# Side-chain swaps in a nanobody against bacterial CysO-cysteine peptidase

One isoleucine on a strand of the target, bacterial CysO-cysteine peptidase, met the starting nanobody in two ways: its backbone formed a hydrogen bond with the CDR3 loop, while its side chain lay against two hydrophobic residues of that loop. All structures and binding outcomes described here were predicted, and none was measured.

Target sequence: MLTIRADLVEAMVAHARADHPDEACGVLAGPEGSDRPERYIPMVNAERSPTFYRFDSGEQLKVWRAMEDADEAPVVIYHSHTGTEAYPSRTDIALASEPDAHYVLISTRDPDEHEIRSYRIADGVVTEEPVTIVEQY

Starting nanobody (VHH): QLQLVESGGGLVQAGGSMRLSCAASGTLSILTIGWHRQAPGKQRELVAKIFDGYPRYDDSVKGRFTISRDNTKNTVYLQMNSLKVEDTAVYYCAAITFNGILREYWGQGTQVTVSS

Predicted complex (target, then binder):
Amino acid sequence: MLTIRADLVEAMVAHARADHPDEACGVLAGPEGSDRPERYIPMVNAERSPTFYRFDSGEQLKVWRAMEDADEAPVVIYHSHTGTEAYPSRTDIALASEPDAHYVLISTRDPDEHEIRSYRIADGVVTEEPVTIVEQY
Amino acid sequence: QLQLVESGGGLVQAGGSMRLSCAASGTLSILTIGWHRQAPGKQRELVAKIFDGYPRYDDSVKGRFTISRDNTKNTVYLQMNSLKVEDTAVYYCAAITFNGILREYWGQGTQVTVSS
Repeated sequence: MLTIRADLVEAMVAHARADHPDEACGVLAGPEGSDRPERYIPMVNAERSPTFYRFDSGEQLKVWRAMEDADEAPVVIYHSHTGTEAYPSRTDIALASEPDAHYVLISTRDPDEHEIRSYRIADGVVTEEPVTIVEQY
Repeated sequence: QLQLVESGGGLVQAGGSMRLSCAASGTLSILTIGWHRQAPGKQRELVAKIFDGYPRYDDSVKGRFTISRDNTKNTVYLQMNSLKVEDTAVYYCAAITFNGILREYWGQGTQVTVSS
């Protein structure tokens, strides 16, 4: 189960809407060993594409380094789908490299309704989990 | 589906008080419910909302307005005290639901006019 603050959901949705029709992506950092995301880190989609996302390698290195230096880990890795449902593509599954992270998908295909789903992705296996939005932890 | 019906608006003198009500009907679980307002020629802005039992207020109304919810009647209230002419606007009840999909619902609006 993913328990997530409303302000972080609002930030991710706002990012996804702003980048539509290109896929948005980013990370929510939290203390190492914690399952509670705390810090919103929007990132540039290096593909600038409506059907694919990739972190810029330089930005990714800086962000992961900064998290490590702050004793943080990527608790949530998110991206948006602009024309399809909130389910990871075959490519998303194949490239998932953080088995302890929550993979959050946001669909912007509908301008007024935003499907938001969370998945665990490990060894090519996708498991959907419930999302609970809270005001505070 | 969720339906929101506002009531309680009208004309009031500056310094006065007014209470708005928003009756919510439908089968959907409400994540956030509250009030927005839109003055003539301006963009709609948040006034107050309740999320998970926690009220939040825009700075311009903090200390003067109080939002509350009666779960037995599925109704949200906005108590507006010390009203100012700049509070004149159409007040809209708005709610957000979440069950895997974030969706926003709006009422028709109720006019509040504060005269000097």

Residues were numbered sequentially along each chain, without an antibody scheme. That isoleucine, target Ile116, belonged to a hydrophobic patch with Val131 and Ile133, and the site also included the acidic Glu10, Glu113 and Glu135. Every swap was made in the binder, and each trial was compared with the working design, the best variant up to that point.

## Trial 1: Ile101Arg and Arg103Asn

Together, Ile101Arg and Arg103Asn in CDR3 sent computed binding sharply down. Ile101 had rested against target Glu113 and Glu115, and Arg103 had formed a salt bridge with Glu113. The variant could not be placed reliably on the target, and either swap could have been responsible.

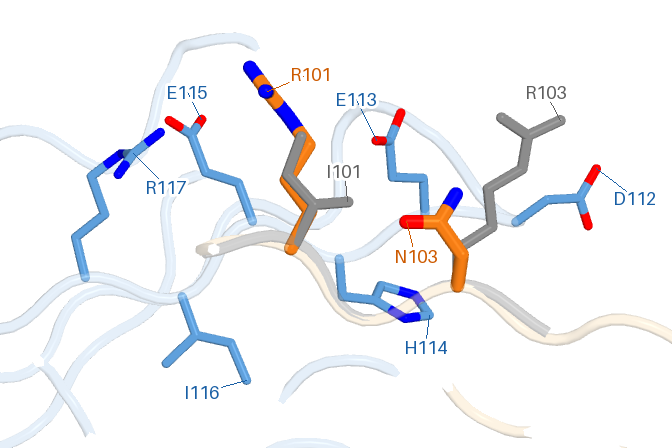
Ile101Arg and Arg103Asn are shown with old side chains in gray, new ones in orange and target residues Asp112 through Arg117 in blue. Dashes in these pictures mark polar contacts in a single prediction; only those that persist from model to model count as bonds in the text.

## Trial 2: Gly100Asp

Gly100Asp in CDR3 ranked worse. The glycine had supplied the backbone hydrogen bond to target Ile116, and with aspartate the binding geometry became uncertain. Such a close approach between backbones may have depended on glycine's small size and conformational freedom.

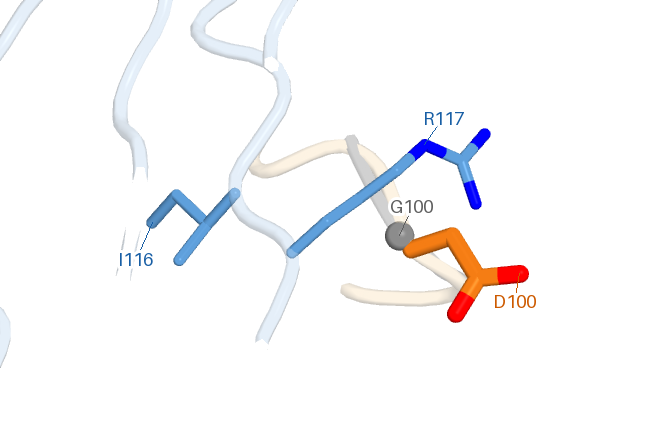
Gly100Asp is shown beside target Ile116 and Arg117.

## Trial 3: Leu102Glu

With Leu102Glu in CDR3, computed binding fell steeply. Leucine had touched target Ile116 while its backbone hydrogen-bonded to that of His114. No dependable complex emerged, plausibly because a carboxylate is costly to bury against a hydrophobic surface.

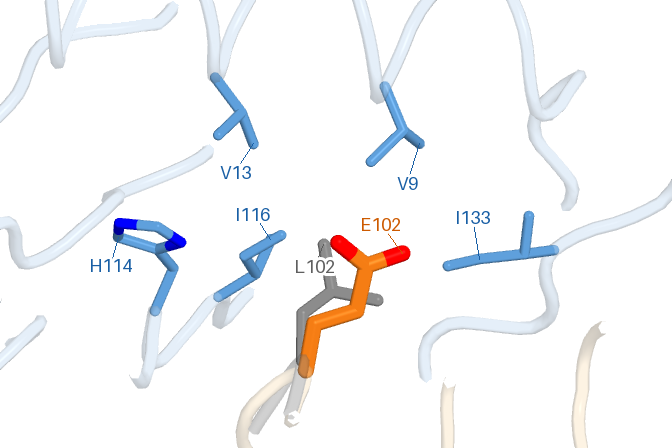
Leu102Glu is overlaid on the earlier design's pose, among target Val9, Val13, His114, Ile116 and Ile133.

## Trial 4: Asn99Arg

The CDR3 swap Asn99Arg ranked far worse. Asn99 had made no consistent contact with the target, and the variant's placement was uncertain, so contacts did not explain the result. An effect on loop shape was possible, since asparagine often suits tight turns.

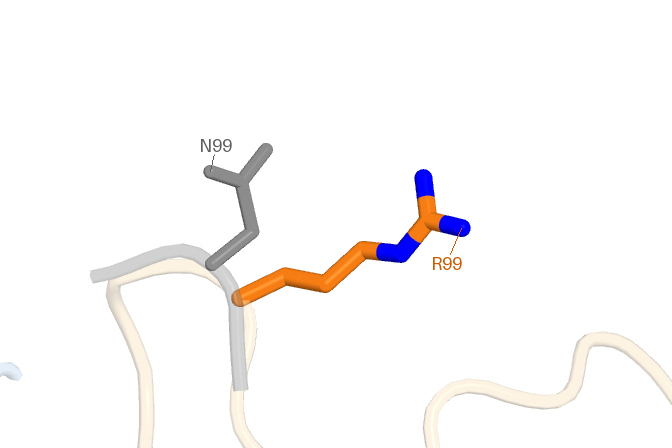
Asn99Arg is shown with no target residue near enough to be drawn.

## Trial 5: Asn99Glu and Gly100Met

Pairing Asn99Glu with Gly100Met lowered computed binding greatly. Of these CDR3 residues, only Gly100 had steadily engaged the target, through the backbone of Ile116, and the variant gave no trustworthy arrangement. The loop may have been distorted, although the share of each swap was unknown.

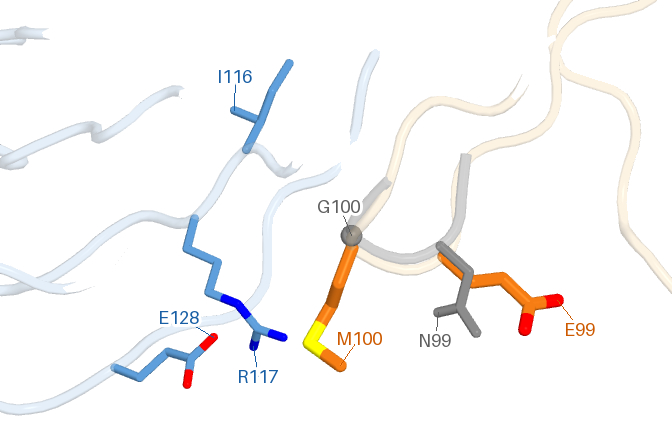
Asn99Glu and Gly100Met appear with target Ile116, Arg117 and Glu128.

## Trial 6: Tyr54Arg and Arg103Tyr

The variant carrying Tyr54Arg in CDR2 and Arg103Tyr in CDR3 ranked far worse. Tyr54 had leaned on target Glu135, and Arg103 had paired with Glu113. New contacts could not be assigned with confidence. Losing the positive charge at 103 was a plausible cause, but a cost from Arg54 could not be excluded.

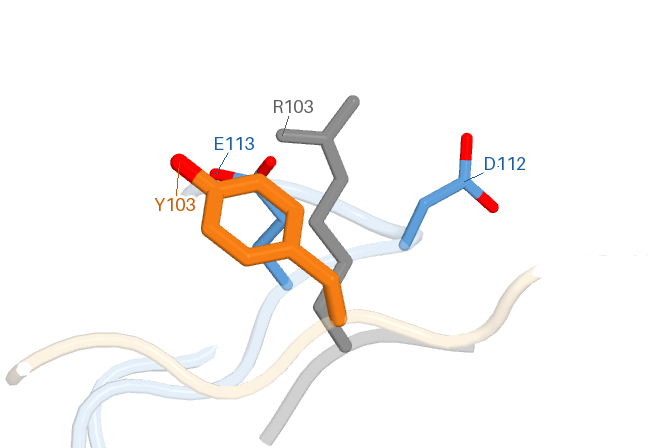
Arg103Tyr is overlaid on the earlier design's pose, beside target Asp112 and Glu113.

## Trial 7: Leu102Gln

After Leu102Gln, computed binding dropped by a wide margin. No reliable interface replaced the one in which leucine had met target His114 and Ile116. Because neutral glutamine fared poorly, as glutamate had, the difficulty probably extended beyond charge to polarity in this hydrophobic spot.

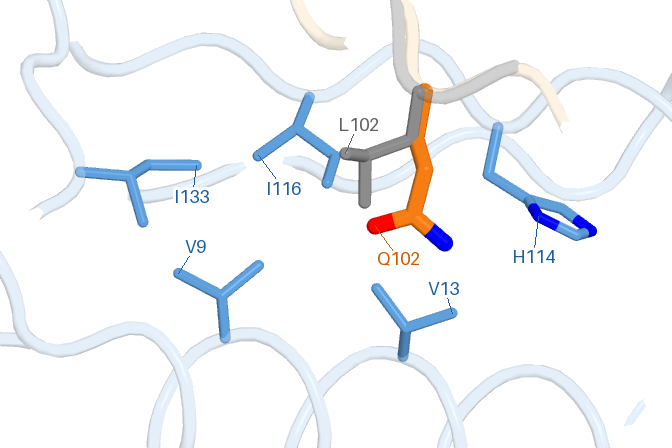
Leu102Gln is shown among target Val9, Val13, His114, Ile116 and Ile133.

## Trial 8: Arg103Asn

On its own, Arg103Asn ranked far worse, leaving the starting nanobody as the working design. Arginine had both lain against target Glu113 and paired with its charge, whereas the variant had no well-defined position. Short, neutral asparagine presumably could not stand in for it. This swap alone could have accounted for trial 1, so the effect of Ile101Arg remained unknown.

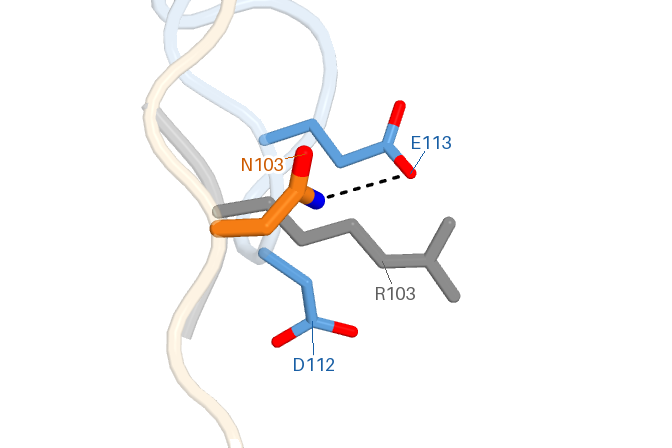
Arg103Asn appears next to target Asp112 and Glu113.

## Trial 9: Phe51Leu

With Phe51Leu in CDR2, computed binding rose steeply, and the swap entered the working design. Phenylalanine had contacted target Ala6, Ile133, Val134 and Glu135, while leucine kept only the last two. The gain therefore did not come from reaching more residues. The rigid aromatic ring may have been too bulky for the surrounding interface to settle.

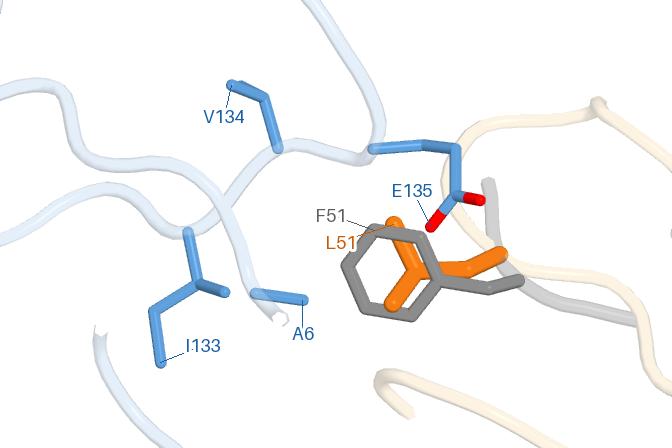
Phe51Leu is shown against target Ala6, Ile133, Val134 and Glu135.

## Trial 10: Tyr54Ile and Leu102Tyr

The combination of Tyr54Ile and Leu102Tyr ranked better, and both were carried forward. In the working design, Tyr54 had touched target Glu135 and Gln136 and hydrogen-bonded to the latter; isoleucine kept both contacts without the bond. Tyr102 preserved the backbone bond to target His114 and the contact with Ile116, and also reached the helix residues Val9 and Val13. Elsewhere, binder Glu104 gained a salt bridge with target Arg17. Fuller coverage of the hydrophobic surface was a reasonable explanation, but neither swap was tested alone.

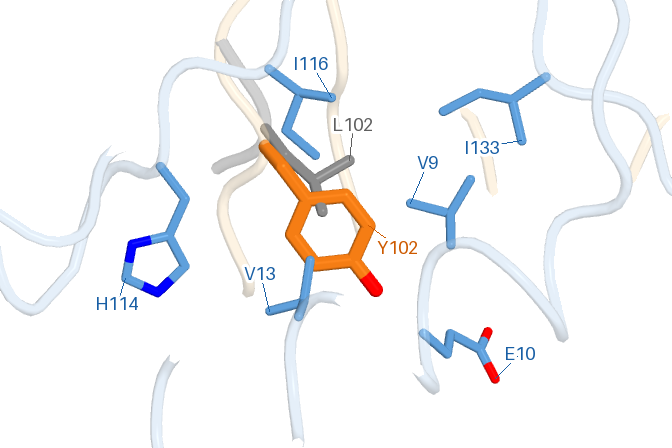
Leu102Tyr is shown among target Val9, Glu10, Val13, His114, Ile116 and Ile133.

## Trial 11: Arg56Ser

Arg56Ser in CDR2 brought computed binding down. Arginine had lain along target Glu135, formed a salt bridge with it and hydrogen-bonded to Gln136. Serine offered only a hydrogen bond to Glu135, and the bridge between binder Lys49 and target Glu10 also disappeared. A small neutral side chain apparently could not replace charge pairing on this acidic surface.

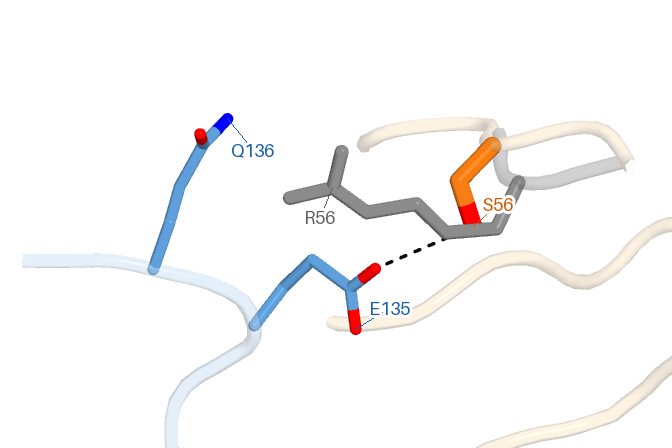
Arg56Ser appears beside target Glu135 and Gln136.

## Trial 12: Leu51Ile

The Leu51Ile variant ranked worse. Isoleucine still met target Glu135 but exchanged the contact with Val134 for one with Ala6. Since the two side chains are isomers, shape was the likely cause: isoleucine branches closer to the backbone, which restricts how it can fit.

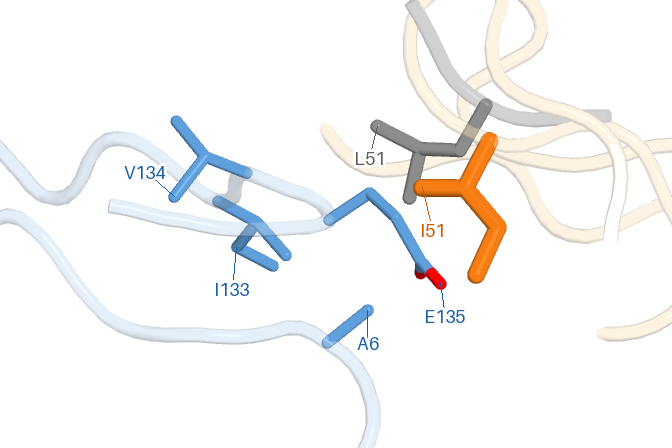
Leu51Ile is shown against target Ala6, Ile133, Val134 and Glu135.

## Trial 13: Leu31Gly

Following Leu31Gly in CDR1, computed binding went down. Leucine had covered part of target Ile133, whereas glycine made no lasting contact. Binder Ile96 newly touched target Glu10, but this seemingly did not offset the lost hydrophobic packing or a more flexible loop.

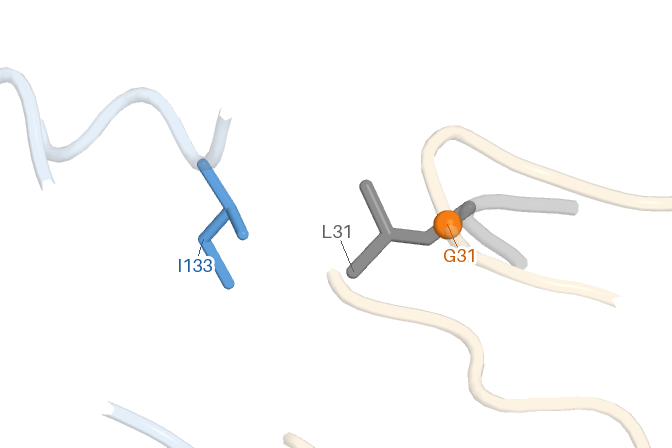
Leu31Gly appears next to target Ile133.

## Trial 14: Arg103Lys

Arg103Lys left computed binding essentially unchanged, and the working design kept arginine. Lysine maintained the packing and salt bridge with target Glu113 but lacked the contact that arginine had by then made with Asp112. Set beside trial 8, this suggested that a long, positively charged side chain mattered more than arginine's particular head group.

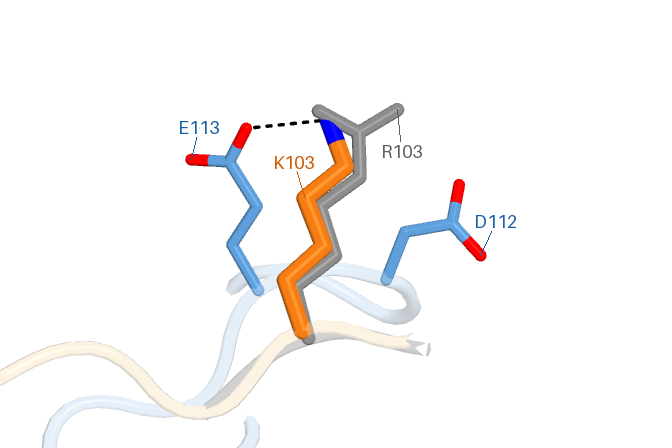
Arg103Lys is shown beside target Asp112 and Glu113.

## Trial 15: Leu51Ile and Gly53Asp

Made together in CDR2, Leu51Ile and Gly53Asp ranked worse. Ile51 again traded target Val134 for Ala6, while position 53 had no persistent target partner before or after. The result resembled that of Leu51Ile alone and revealed little about the aspartate.

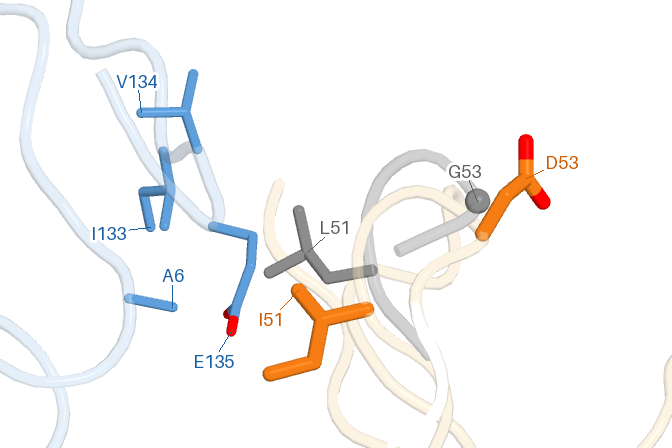
Leu51Ile and Gly53Asp appear with target Ala6, Ile133, Val134 and Glu135.

## Trial 16: Phe98Met and Tyr102Phe

Phe98Met with Tyr102Phe in CDR3 produced a large fall in computed binding. Phe98 had sat on target Ile116, Val131 and Ile133, and Tyr102 on Val9, Val13 and Ile116. The variant yielded no credible binding geometry. The broad ring at 98, the hydroxyl at 102 or both may have mattered.

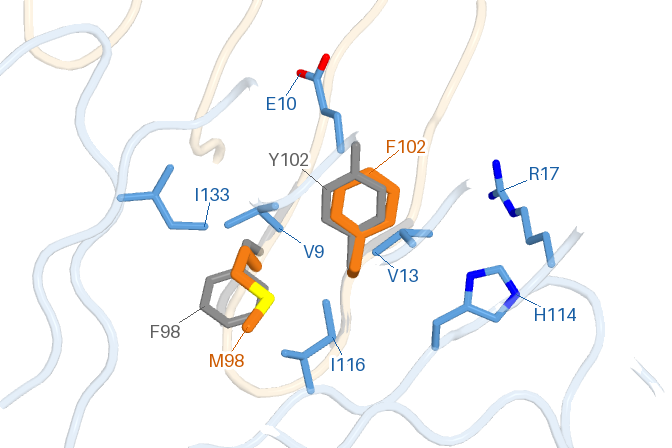
Phe98Met and Tyr102Phe are shown with target residues including Val9, Val13, Arg17, Ile116 and Ile133.

## Trial 17: Leu51Met

Leu51Met ranked better and joined the working design. Methionine kept the contacts with target Val134 and Glu135 and added Ala6 and Ile133, although binder Arg56 lost its hydrogen bond to target Gln136. Phenylalanine had reached the same residues, so contacts alone did not explain the ranking. A flexible, unbranched chain probably filled the space with less strain than a ring.

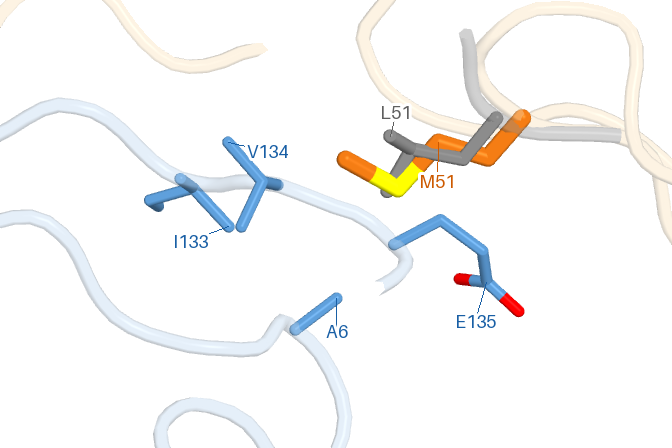
Leu51Met is shown against target Ala6, Ile133, Val134 and Glu135.

## The resulting design and the target's preferences

The best design overall differed from the start by Phe51Met, Tyr54Ile and Leu102Tyr. It ranked far better than the starting nanobody, and its interface was predicted with confidence.

Final sequence: QLQLVESGGGLVQAGGSMRLSCAASGTLSILTIGWHRQAPGKQRELVAKIMDGIPRYDDSVKGRFTISRDNTKNTVYLQMNSLKVEDTAVYYCAAITFNGIYREYWGQGTQVTVSS

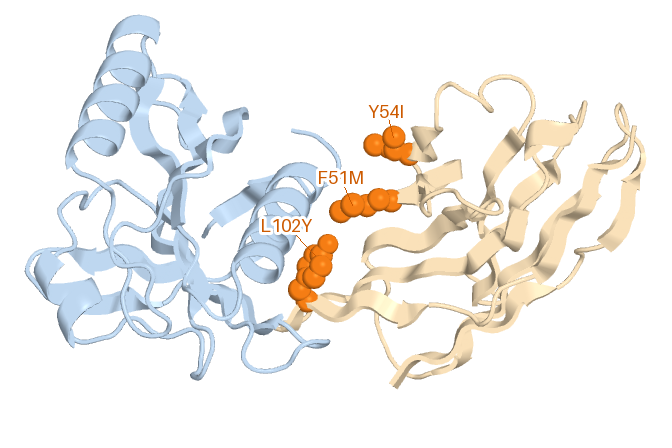
The whole final complex is shown with the target in pale blue, the binder in pale orange and side chains that differ from the start as orange spheres.

The predictions favored a binder that covered the target's hydrophobic patch, with Leu31 on target Ile133, Phe98 on Ile116, Val131 and Ile133, and Tyr102 on Val9, Val13 and Ile116. Position 102 suited a large, mostly nonpolar side chain, although tyrosine's advantage was seen only alongside Ile54. Backbone hydrogen bonds from binder positions 100 and 102 tied CDR3 to the target strand. At binder position 51, flexible methionine ranked best, followed by leucine, which outranked both isoleucine and phenylalanine.

Around this patch, the predictions favored long, positive side chains facing the target's glutamates: arginine at 56 for Glu135, and arginine or lysine at 103 for Glu113. The final model also paired binder Lys49 with target Glu10, binder Glu104 with target Arg17, and binder Asp52 with the backbone of target Glu135, although these positions were never varied.

On the computed evidence, the changes to avoid were glutamate or glutamine at 102, short neutral residues at 56 or 103, removal of the side chain at 31, the paired swap of Phe98 and Tyr102, and larger or charged replacements for Asn99 and Gly100.